The target was a DUF3467 domain-containing protein from an unclassified member of candidate division Zixibacteria. Its binding site consisted mostly of loops, with a short stretch of strand and a little helix. The binder was a 119-residue nanobody (VHH), numbered here sequentially along the chain and not by an antibody scheme.

Target sequence: MDLKQQQRRINVELGEKESEGIYSNLALISHSPSEFIIDFARVMPGVQKTKVYARIVMTPAHARMLLSALEENIKKFEGQFGPIKIFGKEEKEKGIGFQAQKGE

Starting nanobody: EVQLVESGGGLVKPGGSLRLSCAASGFSISDYELFWFRQAPGKEREFVSAIGENGRLEYADSVKGRFTISRDNAKNSLYLQMNSLRAEDTAVYYCVTTRVIGLRVDEYWGQGTLVTVSS

Backbone model:
């Protein structure tokens, strides 16, 4: 029995509802040995507790691929439009940059 | 000193229009998401509208099609055009600026301007 191996091109379709998008200004990342979890939230003024509006679950390998793809796209963006301005205090960024946090 | 000063509130008949303004001083609004919130007597504050630093717009369902938020970064100002006003739009309207940096939120609230919709 001969089995032919083929590579398949993936067609991607965006649904009508998904094309509106979800605005997010906060991402919280956590993991276990088997999964990365990326929670996207929309912080509003005057709200004590912020809701997660999208939870994305992926394998560690796919999370690594996502990181690489985002980094490449940011480099392209900055090459075309200039450096991305990051607001806030750099001192606090040094203290935050080593761990993902999960909101409740 | 950071200040947000709302103006343009007043008494208007149902079906009428008002334009609210919010002048910011002590900082540039260009890097901030801008909001209108309102609070009717005896009720909790509620979201009305938002405009992002990138121009993305949001509206509460109760005001869609009647209210238009806008910003003018050169004048350091935020606006709310309110058309087809109804009695339930009666409230104190607050201008709010916010910027989210990780888990920290920088936010500033104005003192509010009263809108009364009544015959």
């Amino acid at each position: 029995m001969d089995l032919k191996q083929q590579q398949r091109r993936i067609n991607v379709e965006l649904g009508e509802k998904e094309s509106e998008g979800i605005y997010s200004n906060l991402a919280l990342i956590s993991h276990s040995p088997s999964e990365f979890i990326i929670d996207f939230a929309r912080v509003m003024p005057g709200v004590q507790k912020t809701k997660v509006y999208a939870r994305i679950v992926m394998t560690p390998a796919h999370a690594r691929m996502l990181l690489s793809a985002l980094e490449e796209n940011i480099k392209k963006f900055e090459g075309q439009f200039g450096p991305i301005k990051i607001f806030g205090k750099e001192e606090k960024e040094k203290g935050i940059g080593f761990q993902a946090q999960k909101g409740e | 000193e950071v200040q947000l000063v709302e103006s343009g509130g007043g008494l208007v008949k149902p079906g009428g229009s008002l334009r609210l303004s919010c002048a910011a001083s002590g900082f540039s609004i260009s890097d901030y998401e801008l909001f209108w919130f309102r609070q009717a007597p005896g009720k909790e504050r509620e979201f009305v509208s938002a405009i992002g630093e990138n121009g993305r717009l949001e509206y509460a369902d109760s005001v869609k099609g009647r209210f238009t938020i806008s910003r003018d970064n050169a004048k350091n100002s935020l606006y709310l055009q309110m058309n087809s006003l109804r009695a339930e739009d009666t409230a104190v309207y607050y201008c709010v600026t916010t910027r989210v940096i990780g888990l920290r939120v920088d936010e500033y609230w104005g003192q509010g301007t009263l809108v009364t919709v009544s015959s």

In the starting model, target P45 lay against the nanobody's F35, F37, V96, E107 and W109. Target R42 formed salt bridges with binder E33 and E58, target Y23 met binder R56, and target F87 rested against binder D31, R99 and I101.

All structures and binding changes were computed predictions, not laboratory measurements. Each trial introduced mutations into the best design so far, called the parent, and was compared with it.

## Trial 1: F35P and V105T

F35P with V105T greatly reduced predicted target engagement relative to the parent. In CDR1, F35 had rested against target M44 and P45, while V105 in CDR3 only grazed target V43. The variant could not be placed reliably on the target, so its new contacts were unknown. Proline removes the aromatic ring and a backbone hydrogen-bond donor, making it a plausible cause, though it was not tested alone. The starting design remained the parent.

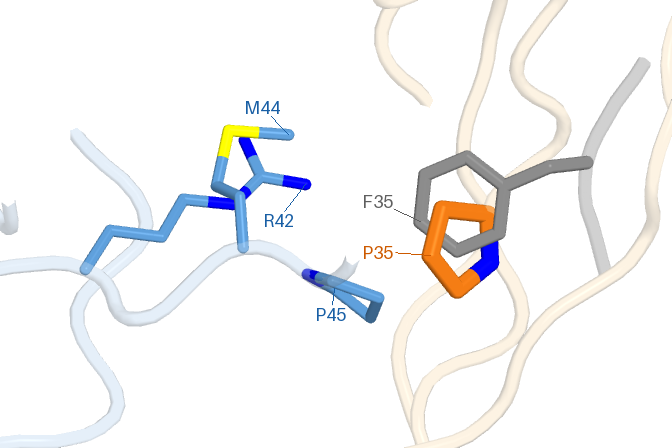
F35P near target R42, M44 and P45, with the old side chain in gray, the new one in orange and target residues in blue. These views use one predicted model apiece and draw its polar contacts as dashes; the discussion ignores those that don't recur across predictions.

## Trial 2: E58D, R104M and V105L

Predicted affinity declined with E58D, R104M and V105L, and the set was dropped. E58 in CDR2 had formed a salt bridge with target R42, whereas R104 and V105 in CDR3 only brushed target G88 and V43, respectively. Aspartate keeps the charge but is shorter, so it may have reached the arginine less easily. No dependable binding geometry emerged to check this.

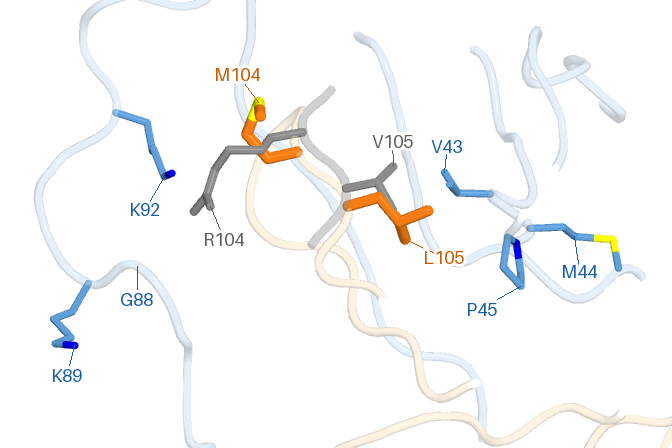
V105L and R104M beside target V43, M44, P45, G88, K89 and K92.

## Trial 3: R104K

Variant R104K was predicted to roughly preserve affinity. The CDR3 arginine had made only glancing contact with target G88, and lysine found no consistent partner. Exchanging one long, positive side chain for another apparently mattered little at this edge of the interface. The parent kept R104.

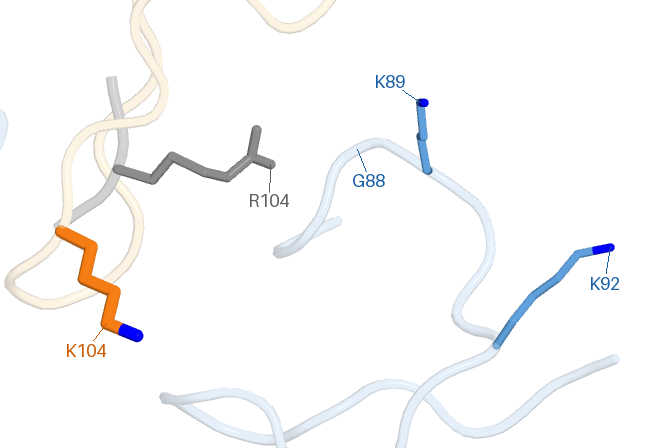
R104K with target G88, K89 and K92.

## Trial 4: D31V, F35D and E58Q

D31V, F35D and E58Q rendered the nanobody a far weaker predicted binder, with no trustworthy placement, and were discarded. D31 in CDR1 had paired with target K85 and touched F87. D31V and E58Q removed the charges facing target K85 and R42, while F35D put a charge where a ring had met target M44 and P45. Burying a carboxylate against nonpolar groups is usually costly, but any of these mutations could have contributed.

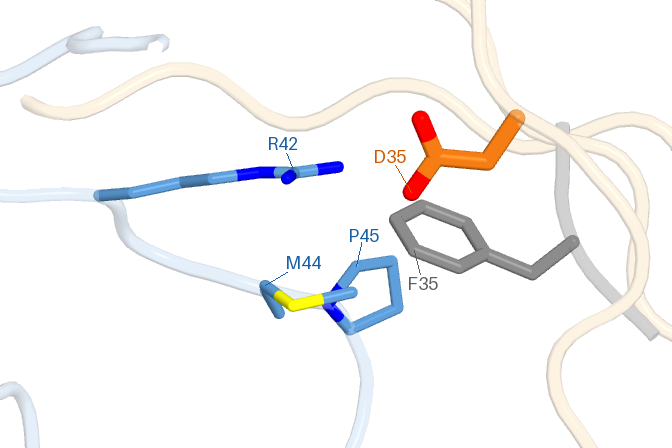
F35D near target R42, M44 and P45.

## Trial 5: A50E, E53W and L103Y

Modelled engagement fell sharply with A50E, E53W and L103Y, leaving the parent unchanged. In CDR2, A50 had skimmed target R42 and E53 had skimmed target Y23, while L103 in CDR3 leaned on target L26. Every replacement was larger, so crowding was a possible cause, although the complex was too uncertain to show it. Adding an acid near R42 was not enough to carry this combination.

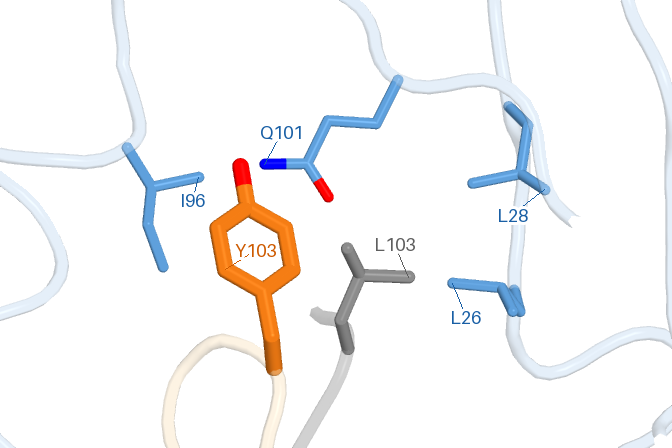
L103Y, with the variant overlaid on the parent's pose, near target L26, L28, I96 and Q101.

## Trial 6: E33L and G102L

For E33L with G102L, computed affinity showed a steep decline, and neither was kept. Leucine at CDR1 position 33 could not reproduce the salt bridge to target R42. G102 had only marginal contact with target L26, but glycine permits backbone turns that leucine disfavors, so CDR3 may have changed shape. Without a reliable model of the complex, both explanations stayed open.

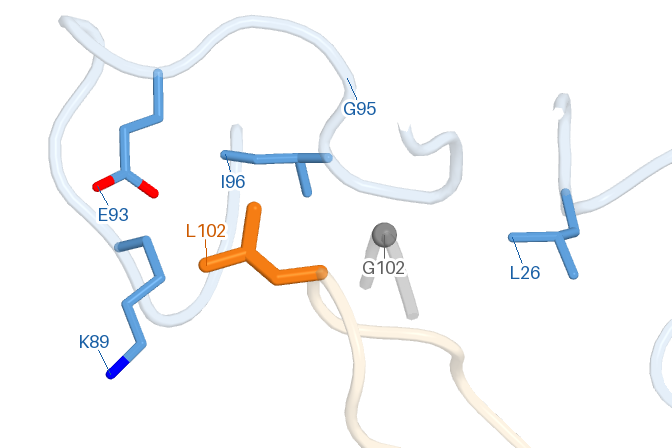
G102L among target L26, K89, E93, G95 and I96.

## Trial 7: R99L and E107L

The variant carrying R99L and E107L was predicted to have much lower affinity and was set aside. Within CDR3, R99 had lain against target F87, and E107 had touched target P45 while hydrogen bonding to the backbone of G46. The variant found no convincing placement. Leucine offers nonpolar surface but neither arginine's reach nor glutamate's hydrogen bonding, and either loss may have mattered.

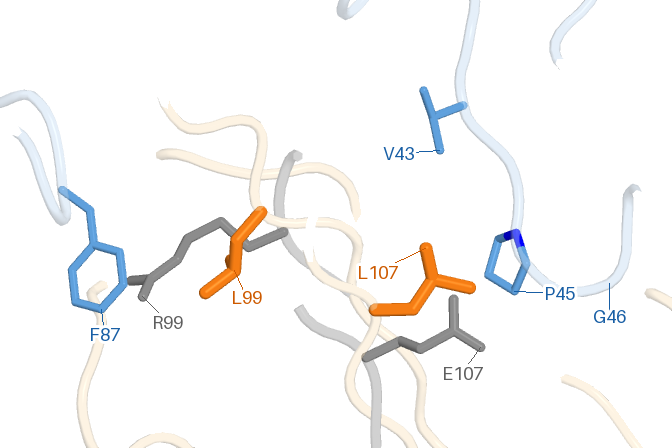
E107L and R99L with target V43, P45, G46 and F87.

## Trial 8: D31K, R99Q and R104L

D31K, R99Q and R104L made the binder far less potent in the prediction, so the starting design stayed the parent. All three positions had faced the target segment from K85 to G88. D31K reversed the charge opposite target K85, possibly turning attraction into repulsion, and R99Q shortened a side chain lying against target F87. The variant's position was too uncertain to reveal new contacts.

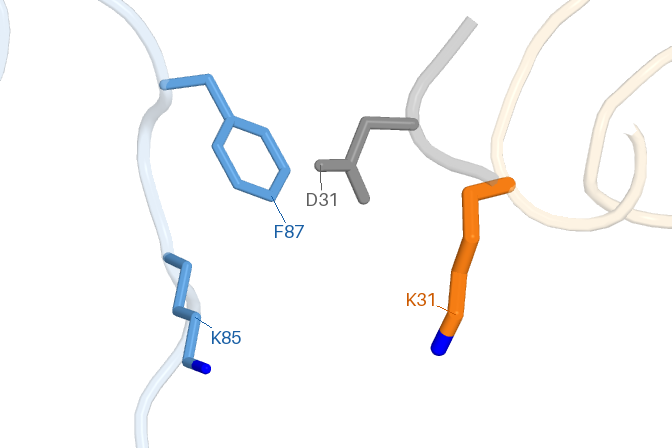
D31K beside target K85 and F87.

## Trial 9: G52L and T98L

G52L with T98L improved predicted target engagement. G52 in CDR2 had lacked a stable contact, whereas leucine reached target Y23 and R42. In CDR3, T98 had only brushed target P45, while L98 settled against V43, M44 and P45. Both leucines plausibly filled spare room with nonpolar surface, though their shares of the gain were not separated.

Nearby, binder E33 exchanged its salt bridge with target R42 for contact with Y23 and a hydrogen bond to N25. Binder N54 also replaced R56 against target Y23. This variant became the parent.

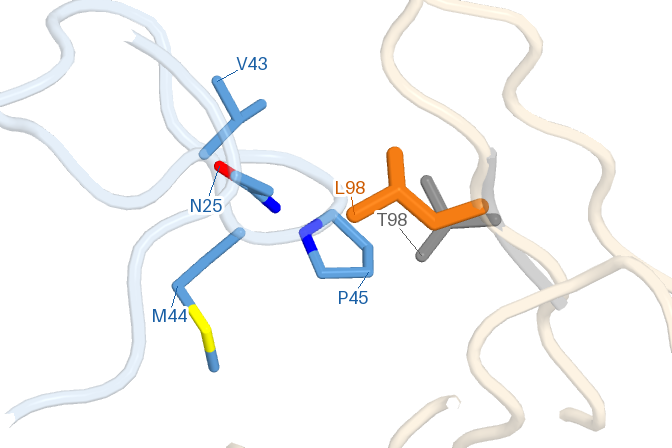
T98L with target N25, V43, M44 and P45.

## Trial 10: R56L and R99S

Expected affinity declined from the parent with R56L and R99S. In CDR2, position 56 lost its faint contact with target E20 and G21. S99 still met target F87, but the nanobody shifted. Binder V2 and Y32 gained contacts with F87 and binder E33 regained its bridge to target R42, while binder N54 left target Y23 and binder I101 left F87. The new contacts apparently did not make up for the losses, and neither mutation was retained.

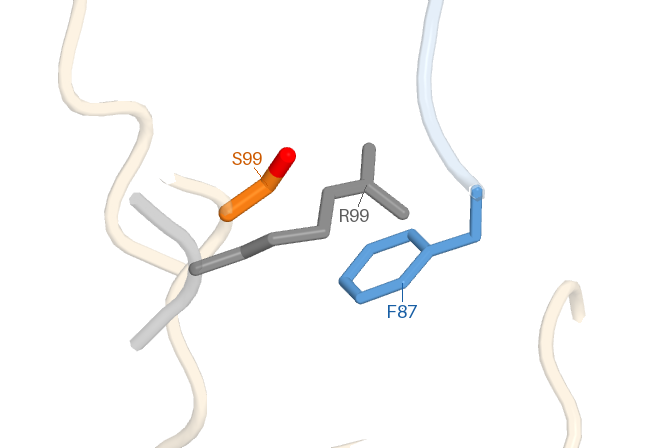
R99S next to target F87.

## Trial 11: L52A

L52A was predicted to be strongly affinity-lowering, so L52 stayed. Alanine lacks the branched group that had met target Y23 and R42, and the variant had no well-defined placement. This single mutation suggested that the parent depended on that packing. Size alone could not explain the severity, however, since the starting design had adopted a defined pose with G52 alongside T98.

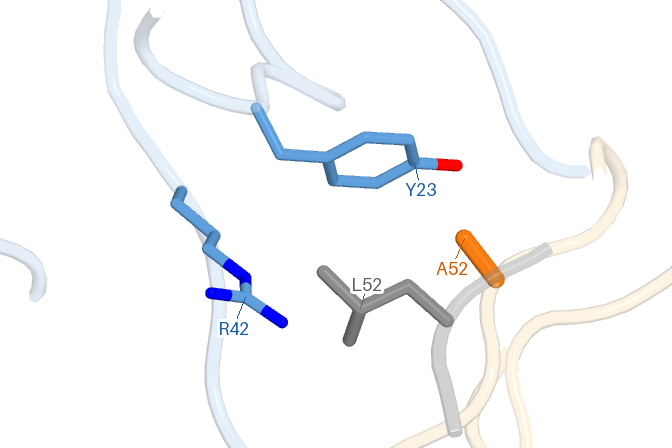
L52A beside target Y23 and R42.

## Trial 12: I29L, D31E and I101T

I29L, D31E and I101T rendered the nanobody a stronger predicted binder, and all were carried forward. Position 29 in CDR1 had no persistent target contact before or after. As the pose shifted, E31 kept the contact with target F87 but lost the salt bridge to K85. Where I101 had rested against F87, T101 hydrogen bonded to its backbone and touched target K89. A hydroxyl suits exposed loop backbone, but the gain could not be assigned to any one mutation.

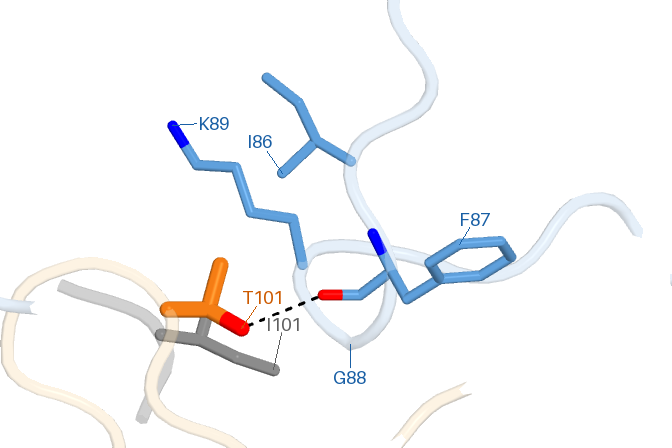
I101T along target I86, F87, G88 and K89.

## Trial 13: E53L

With E53L, modelled engagement improved, and the variant became the parent. Both glutamate and leucine at this CDR2 position only grazed target Y23, so the contacts did not explain the gain. Removing a charge near the interface may have lowered the cost of shedding water.

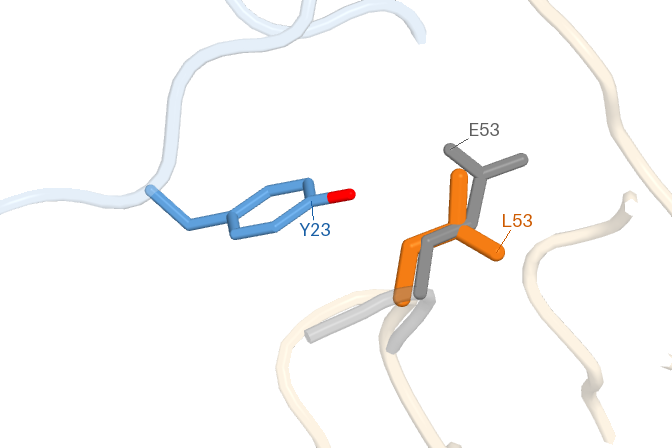
E53L near target Y23.

## Trial 14: E33Q and F35L

Predicted affinity dropped with E33Q and F35L, and neither was adopted. E33 had lain against target Y23 and hydrogen bonded to both Y23 and N25, whereas Q33 only skimmed them and target R42. L35 kept contact with target P45 but lost M44, and binder L52 lost its packing against R42. Even these conservative mutations seemed to loosen the fit, perhaps because an amide accepts hydrogen bonds less strongly than a carboxylate and leucine covers less surface than phenylalanine.

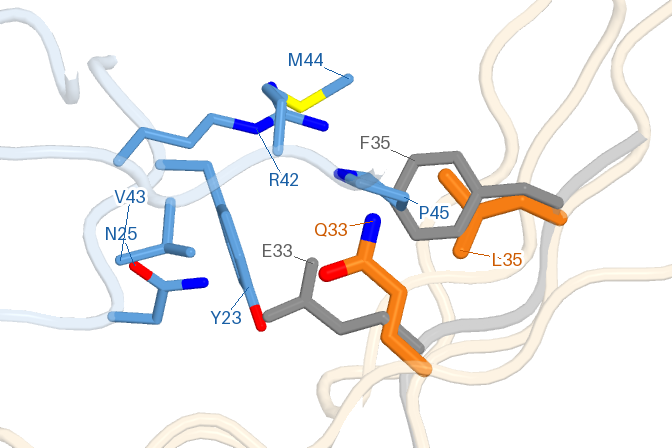
E33Q and F35L with target Y23, N25, R42, V43, M44 and P45.

## Trial 15: T101I

The reversion T101I was computed to be about affinity-preserving, and the parent kept T101. Isoleucine gave up the hydrogen bond to the backbone of target F87 and lay against G88 and K89 instead. The two kinds of contact appeared roughly interchangeable here, which cautioned against crediting that hydrogen bond for the gain in trial 12.

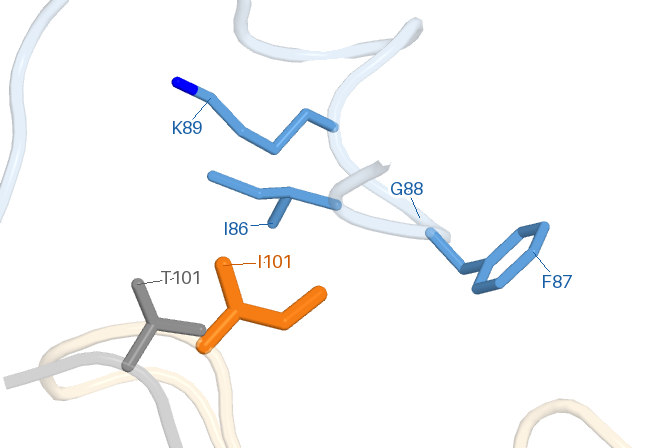
T101I along target I86, F87, G88 and K89.

## Trial 16: E33D, L52Y and T101I

E33D, L52Y and T101I left the binder with lower predicted potency and were not kept. The shorter D33 still hydrogen bonded to target Y23 but no longer to N25. Y52 maintained contact with target Y23 and R42, and I101 met target G88. Binder F47 gained contact with target M44, while binder E58 lost its salt bridge to R42. Since T101I alone had changed little, the shortened acid or the bulkier tyrosine was the likelier cause.

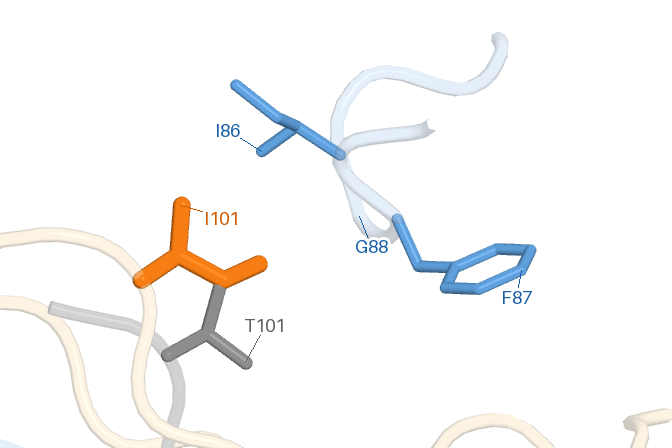
T101I beside target I86, F87 and G88.

## The resulting design

The best design was the parent established in trial 13, carrying I29L, D31E, G52L, E53L, T98L and I101T. Its predicted binding was far better than that of the starting nanobody, although confidence in the modelled interface was only moderate.

Final nanobody: EVQLVESGGGLVKPGGSLRLSCAASGFSLSEYELFWFRQAPGKEREFVSAILLNGRLEYADSVKGRFTISRDNAKNSLYLQMNSLRAEDTAVYYCVTLRVTGLRVDEYWGQGTLVTVSS

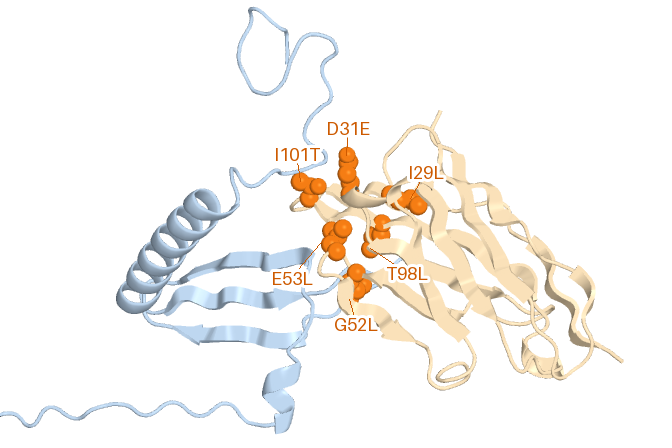
The whole final complex, with the target in pale blue, the binder in pale orange and side chains that differ from the start as orange spheres.

## What the predictions favored

The predictions favored broad nonpolar cover over target V43, M44 and P45. An aromatic F35 and a leucine at 98 supplied it, together with binder F37, V96, V100, V105 and W109, while binder E107 hydrogen bonded to the backbone of target G46. Around target Y23, N25 and R42, the favored binder residues were leucine at 52, glutamate at 33 for hydrogen bonds and glutamate at 58 for the salt bridge. Leucine was also preferred to glutamate at 53.

Target F87 and G88 were engaged by binder E31, R99, T101 and R104. This region allowed some latitude, accepting threonine or isoleucine at 101 and, in the starting design, lysine at 104.

The clearest change to avoid was trimming L52 to alanine. Every variant that replaced binder E33, F35, E58, R99 or E107 also fared worse, as did the one with a positive charge at 31. Those mutations always came with others, so their individual costs remained uncertain, but the predictions favored keeping the full-length glutamates, the ring at 35 and the long arginine at 99.